The target was the arginine repressor.

Target sequence: MSKHERHNAIRELIAQRPIASQDELRRKLVRRGFDVTQATLSRDIHELRIYKGPGGYALPNGNGHDEQDDLPDVDEVMSSFGLKVKQAQNQLVLVTTAGSAQPVALAIDHEDWPEVVGTLAGDDTVLIICPDQKRATVLAERLEKIIG

Starting minibinder sequence: SRRRGMIRFFRLYLRRLRRQGRITIRRDGNTITIVLVGSESEAEFLQQLAAMYAEAAGDVTVEVERRPQ

Modelled complex:
Amino acid sequence: MSKHERHNAIRELIAQRPIASQDELRRKLVRRGFDVTQATLSRDIHELRIYKGPGGYALPNGNGHDEQDDLPDVDEVMSSFGLKVKQAQNQLVLVTTAGSAQPVALAIDHEDWPEVVGTLAGDDTVLIICPDQKRATVLAERLEKIIG
Amino acid sequence: SRRRGMIRFFRLYLRRLRRQGRITIRRDGNTITIVLVGSESEAEFLQQLAAMYAEAAGDVTVEVERRPQ
């Protein structure tokens, strides 16, 4: 079995339930057919950026490889700092509180929504590019509902 | 809960600003000073987030100093 397959098995195992020790993780990998030593598993843990916290082994949050991928609740960010959204074809203009546009856009980008191709932020305005008009309409309705 | 989400948002924003070279962070005792290259509205917003962080952390004061672009 390949290193890639072993790494995927490790991700799956720690995502399903807490694993308190490296020996427990190794035993579970062996039951899945991976003949792995503790030395090999220790290198895998380092390469995958897995850390051991109070709840056991855990991967870094989301798509990231470090703490910057700990995402805020975008609904909370939008309800706090979003003021109005307007649509032009496949584009949305999101008006924010003064000075918050860049961090709001950053929070949206971290969601990696399929409705968002990308964002551009000023001081109080975020331009959101969507793939097409239909997806722009879907996102506009969602954002309007959050903002109120 | 809600306060935890805003602390994560604050940390996310600070990391972005640091990568952009737009902040310098100084610490003197229990006072943390964030020097921001940015607009007045950006500095006021950052001060708002920093105040929420300082409240959660306890004996820390966070101040924002602005330098124009």

Every structure and every effect of a mutation described here was predicted by computation, not measured.

The first design carried R8V/L12V in binder helix 1, where R8 lay against target L71 and L12 against target P72, L106 and H110. It ranked far worse than the starting baseline and had no reliable placement on the target. Valine is short and a poor helix former, which may have mattered at either position.

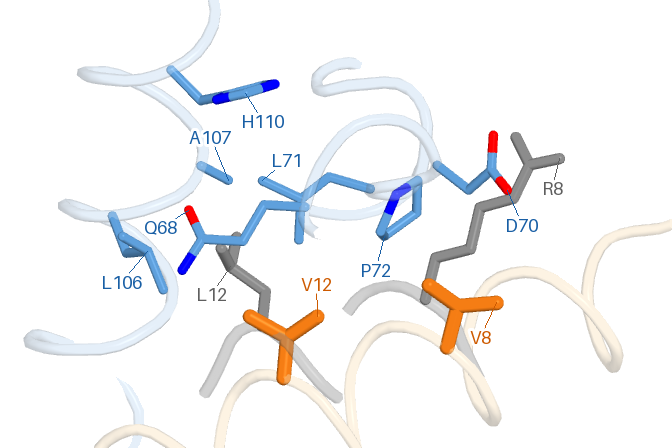
R8V/L12V near target L71, P72, L106 and H110, with old side chains gray, new ones orange and target residues blue. The close-ups each come from a single predicted structure, whose polar contacts are dashed; the text goes by what most predictions agree on, which may be fewer bonds.

F9W/S41R altered both helices. F9 had touched target P72, V77, F81, P103 and A107, while S41 met target A98 and hydrogen-bonded to D123. The pair was a large predicted loss, with no dependable binding mode. Either larger side chain could have crowded its site.

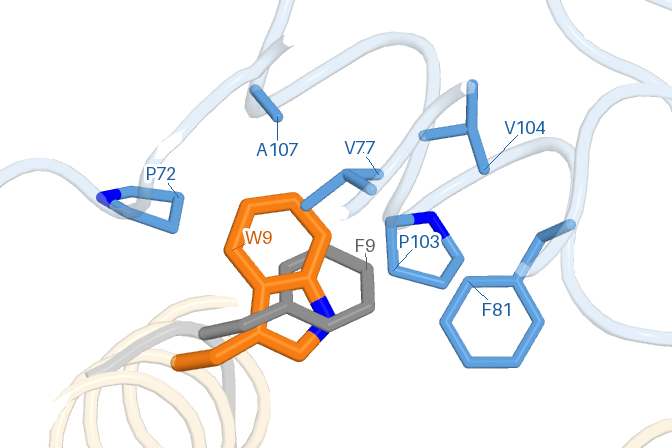
F9W overlaid on the baseline pose, among target P72, V77, F81, P103 and A107.

L36F changed a strand 2 residue with no consistent target contact. The design was a better predicted binder and became the baseline. F36 also stayed off the target, although binder R8 gained a hydrogen bond to the backbone of target D69. The benefit was presumably indirect, perhaps through the binder's own packing.

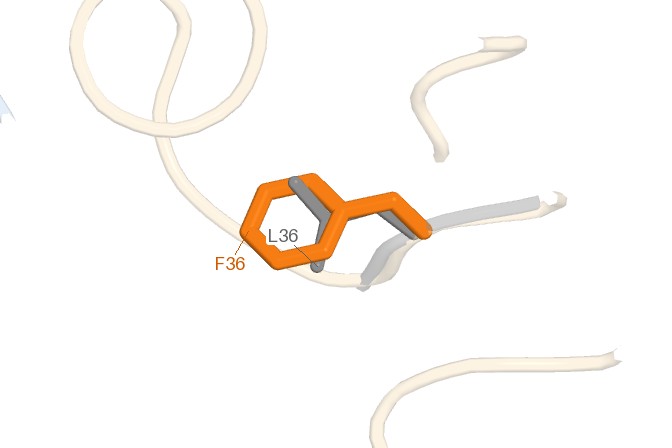
L36F with the old binder overlaid on the new pose and no target residue close enough to draw.

F9Y added a hydroxyl to the ring lying among target P72, V77, F81, P103 and A107. This was expected to hurt greatly, and no convincing complex emerged. The nonpolar pocket probably offered the hydroxyl no partner to compensate for the water it would shed.

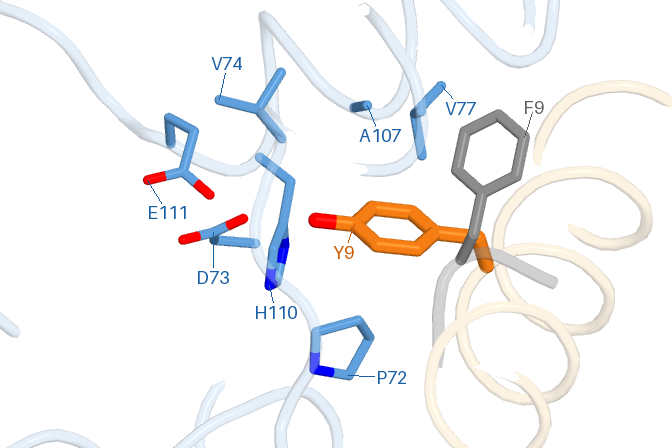
F9Y beside target P72, V77, A107 and H110.

Y13A/V60A shortened a helix 1 residue resting on target P103 and a loop residue without lasting target contact. The design ranked far worse, its position on the target unresolved. Aromatic rings stack well on proline, so losing Y13 was a plausible cause, though V60A may have contributed.

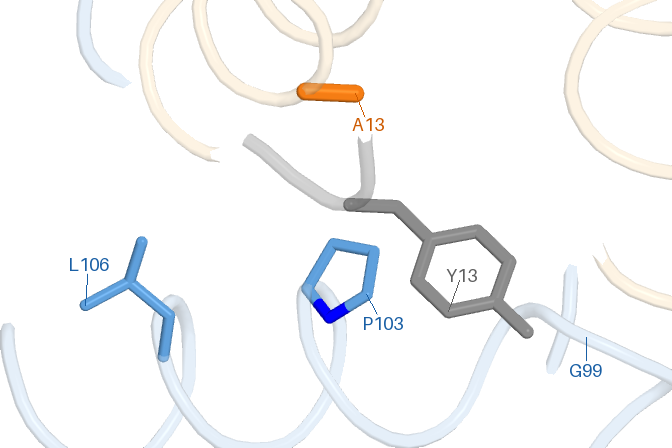
Y13A near target G99, P103 and L106.

In R16P/R26F, the helix 1 arginine had touched target L106, whereas the strand 1 arginine had no regular target partner. The result was a much poorer predicted binder with no settled pose. Proline lacks the backbone hydrogen that a helix needs and may have disrupted helix 1, but its effect was not isolated.

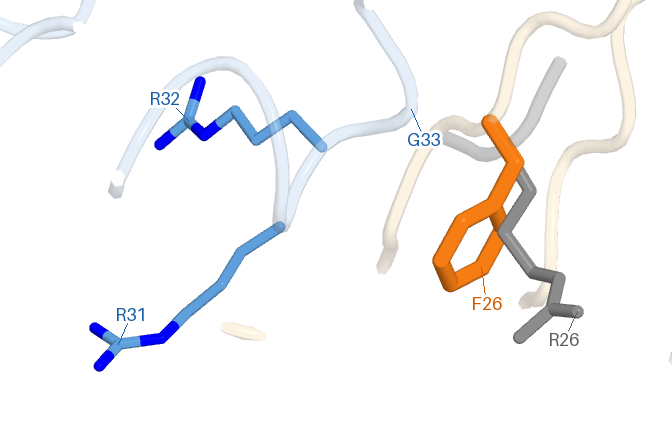
R26F overlaid on the baseline pose, near target R31, R32 and G33.

M6T replaced a helix 1 methionine nestled against target E76, V77 and F81. A large predicted loss followed, and the binder could not be placed with confidence. The short, branched threonine probably could not cover the same surface.

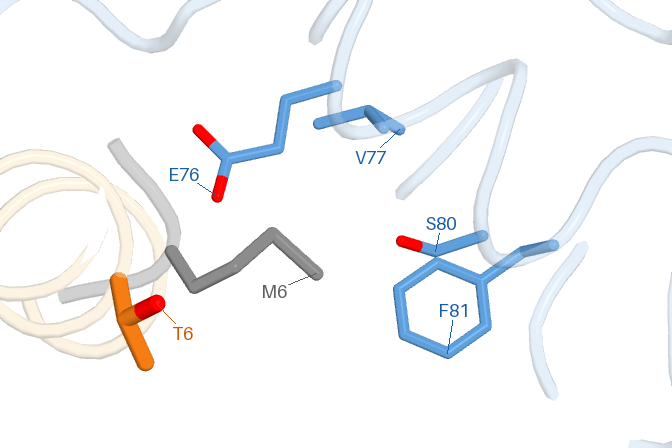
M6T overlaid on the baseline pose, beside target E76, V77, S80 and F81.

M6F/S41A changed that same methionine together with the serine bonded to target D123. The design ranked far worse and gave no trustworthy pose. Alanine could not supply the hydrogen bond, and a rigid ring might have fitted poorly at position 6. This design alone could not separate the two effects.

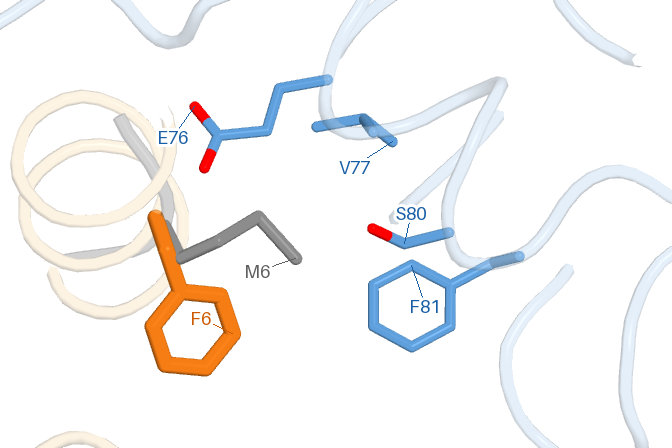
M6F overlaid on the baseline pose, beside target E76, V77, S80 and F81.

G5A added a methyl group in helix 1, where glycine had only grazed target P72, D73 and E76. It was a predicted gain and joined L36F in the baseline. A5 rested against target E76, binder R2 gained a hydrogen bond to target S80, and binder F9 reached target V104, while the bond from binder R8 to target D69 disappeared. Alanine likely steadied the helix and filled a small gap.

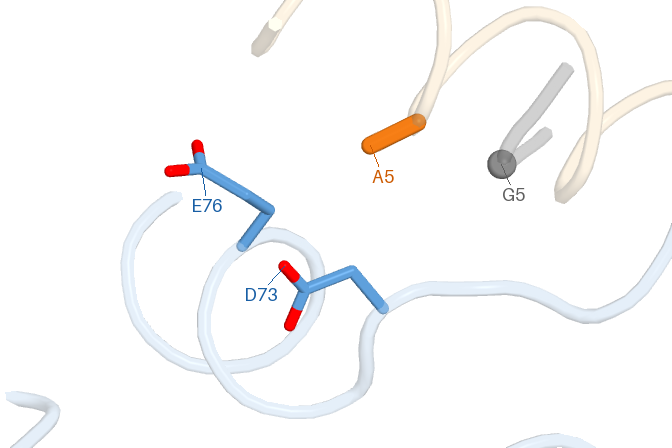
G5A beside target D73 and E76.

R11E reversed the charge of a helix 1 residue that formed a salt bridge with target D70. The design was a far poorer predicted binder. The pose shifted: E11 met target Y51, binder E42 approached the like-charged target D123, and helix 1 lost contacts with target E76 and S80. Replacing attraction to D70 with repulsion probably drove the move.

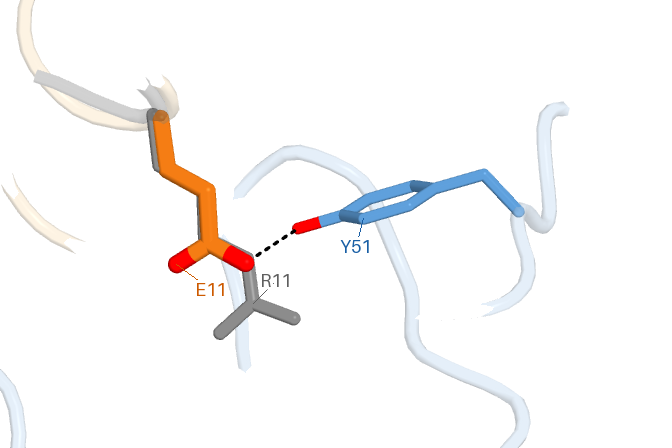
R11E near target Y51, with the old binder overlaid on the new pose.

A43F enlarged a helix 2 residue that made no sustained contact with the target. It ranked far worse, leaving the binding mode uncertain. Target contacts did not explain this, but the ring may have overfilled the binder's own core.

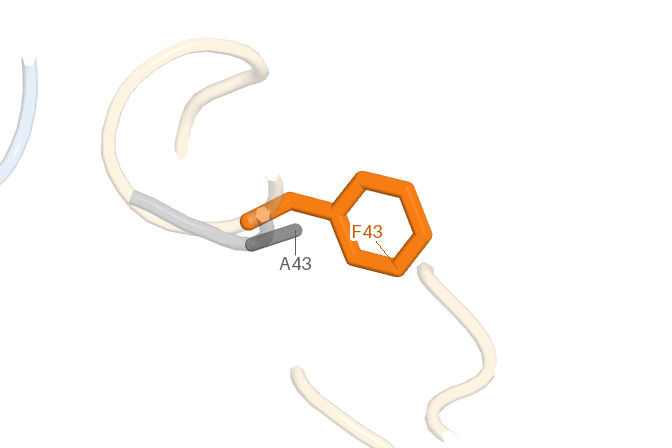
A43F overlaid on the baseline pose, with no target residue close enough to draw.

Y13M/S41T replaced the ring on target P103 and the serine beside target A98 and D123. Together the mutations were expected to hurt severely, and no clear pose was found. Methionine lacks a flat face for proline, and threonine's extra methyl may have crowded a tight site. Either could have been responsible.

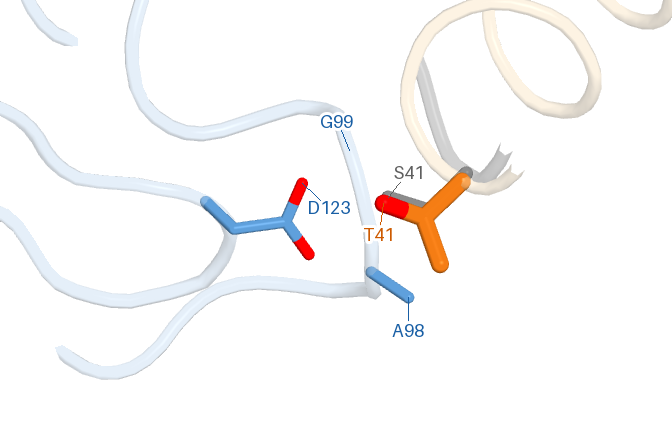
S41T overlaid on the baseline pose, near target A98, G99 and D123.

L46K introduced a charge at a helix 2 position with no persistent target contact. The predicted loss was large, with no credible placement. The interface offered no explanation, though lysine may have destabilized a nonpolar part of the binder's fold.

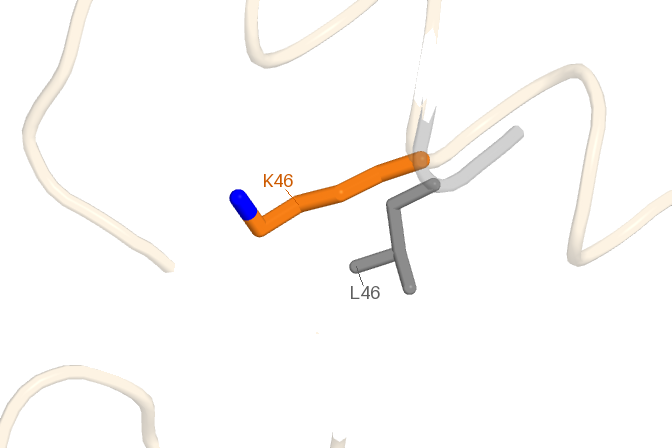
L46K, with no target residue close enough to draw.

L12F/R16M changed neighbors on helix 1, where L12 touched target P72, L106 and H110, and R16 also touched L106. The design ranked better, and both mutations entered the baseline. In a shifted pose, F12 kept leucine's partners and added target A107, M16 stayed on L106, and binder R2 ceased to pack against target E76. Fuller nonpolar coverage around L106 probably helped, although neither mutation could be credited alone.

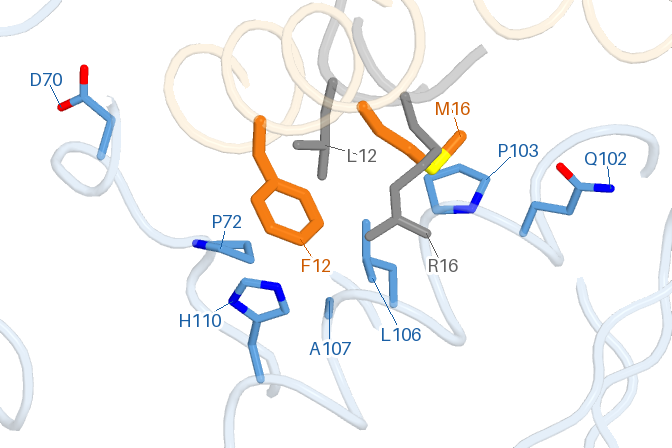
L12F/R16M among target P72, L106, A107 and H110.

L49V shortened a helix 2 residue that leaned on target F81. The ranking was essentially unchanged, and the baseline kept leucine. V49 only brushed F81 and binder M6 lost target S80, but binder M16 reached target Q102 and P103, and binder R11 settled against target D70. These changes may have offset one another.

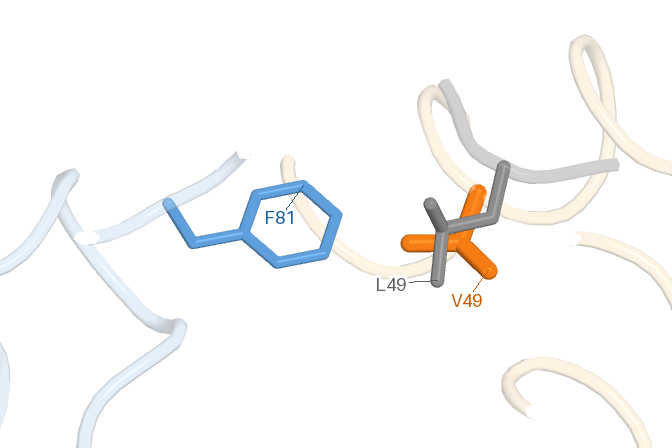
L49V beside target F81.

M6F was then made alone, at a methionine now touching target E76, V77, S80 and F81. It was a much poorer predicted binder. F6 retained only F81, and binder L49 lost its own contact with that target residue. Taken with M6T, this suggested that the site needed methionine's combination of length and flexibility.

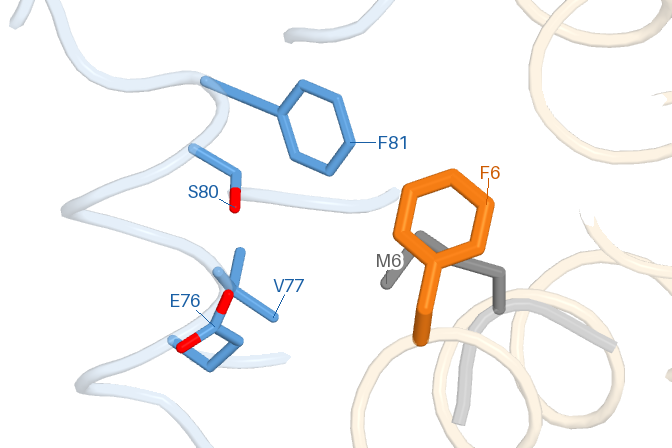
M6F beside target E76, V77, S80 and F81.

R8S removed a helix 1 arginine that lay along target D70 and hydrogen-bonded to the backbone of target L71. The design ranked about the same and was not carried forward. S8 scarcely reached either residue, while binder R11 gained packing against D70. The arginine's contacts therefore seemed dispensable.

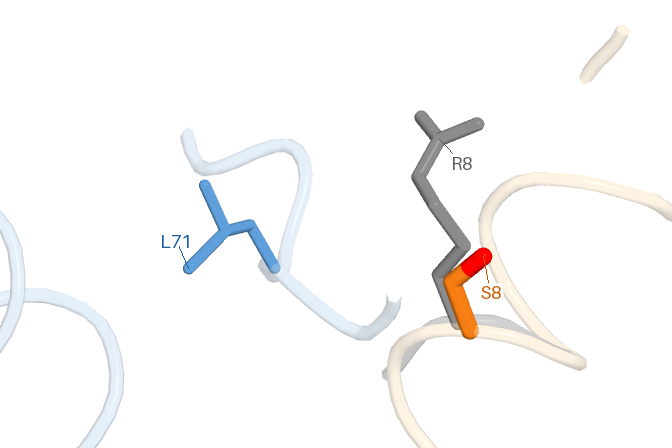
R8S near target L71, with the old binder overlaid on the new pose.

R15E reversed a helix 1 charge that only skimmed target N61 and E67. It was predicted to be about neutral, and the baseline stood. E15 had no stable target contact, and binder R2 again lay against target E76. Unlike R11, this arginine had no salt bridge to the target to lose, which probably explained the tolerance.

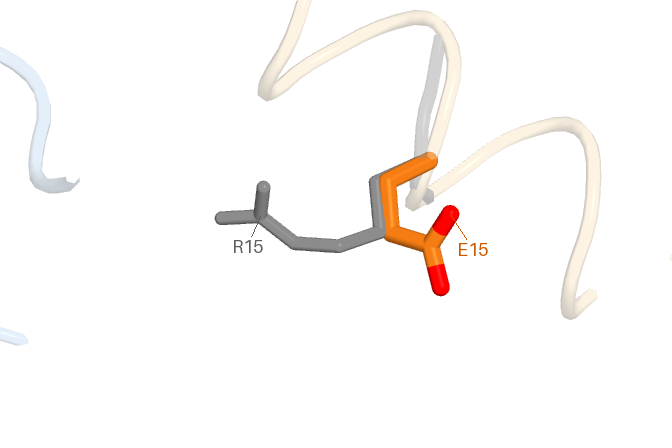
R15E with the old binder overlaid on the new pose and no target residue close enough to draw.

The best design overall carried G5A/L12F/R16M/L36F. It ranked far better than the start, and its interface was predicted with confidence.

Final sequence: SRRRAMIRFFRFYLRMLRRQGRITIRRDGNTITIVFVGSESEAEFLQQLAAMYAEAAGDVTVEVERRPQ

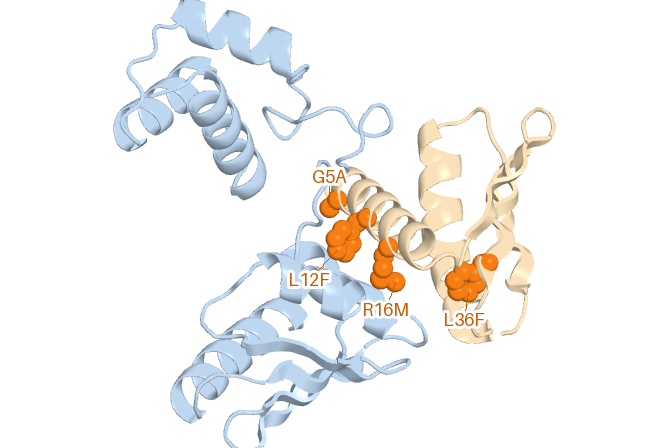
The final complex, with the target pale blue, the binder pale orange and the side chains of G5A/L12F/R16M/L36F as orange spheres.

For this target, the predictions favored a largely nonpolar face on binder helix 1: a small A5 against target E76, a flexible M6 across target V77 and F81, and phenylalanine at position 9 among target V77, F81 and P103. Binder F12 and M16, favored as a pair, covered target L106, while F45 and L49 from helix 2 closed around target F81. At the rim, a positive residue at binder position 11 suited target D70. An aromatic Y13 on target P103 and a small, hydrogen-bonding S41 at target D123 also appeared preferred, though both were changed only alongside other residues. Away from the interface, binder F36 was favored, and peripheral positions 8 and 15 tolerated serine and glutamate, respectively.

The predictions disfavored threonine or phenylalanine at binder position 6, tyrosine at 9, negative charge at 11, a bulky ring at 43 and lysine at 46. Paired mutations also suggested keeping poor helix formers such as valine and proline out of helix 1.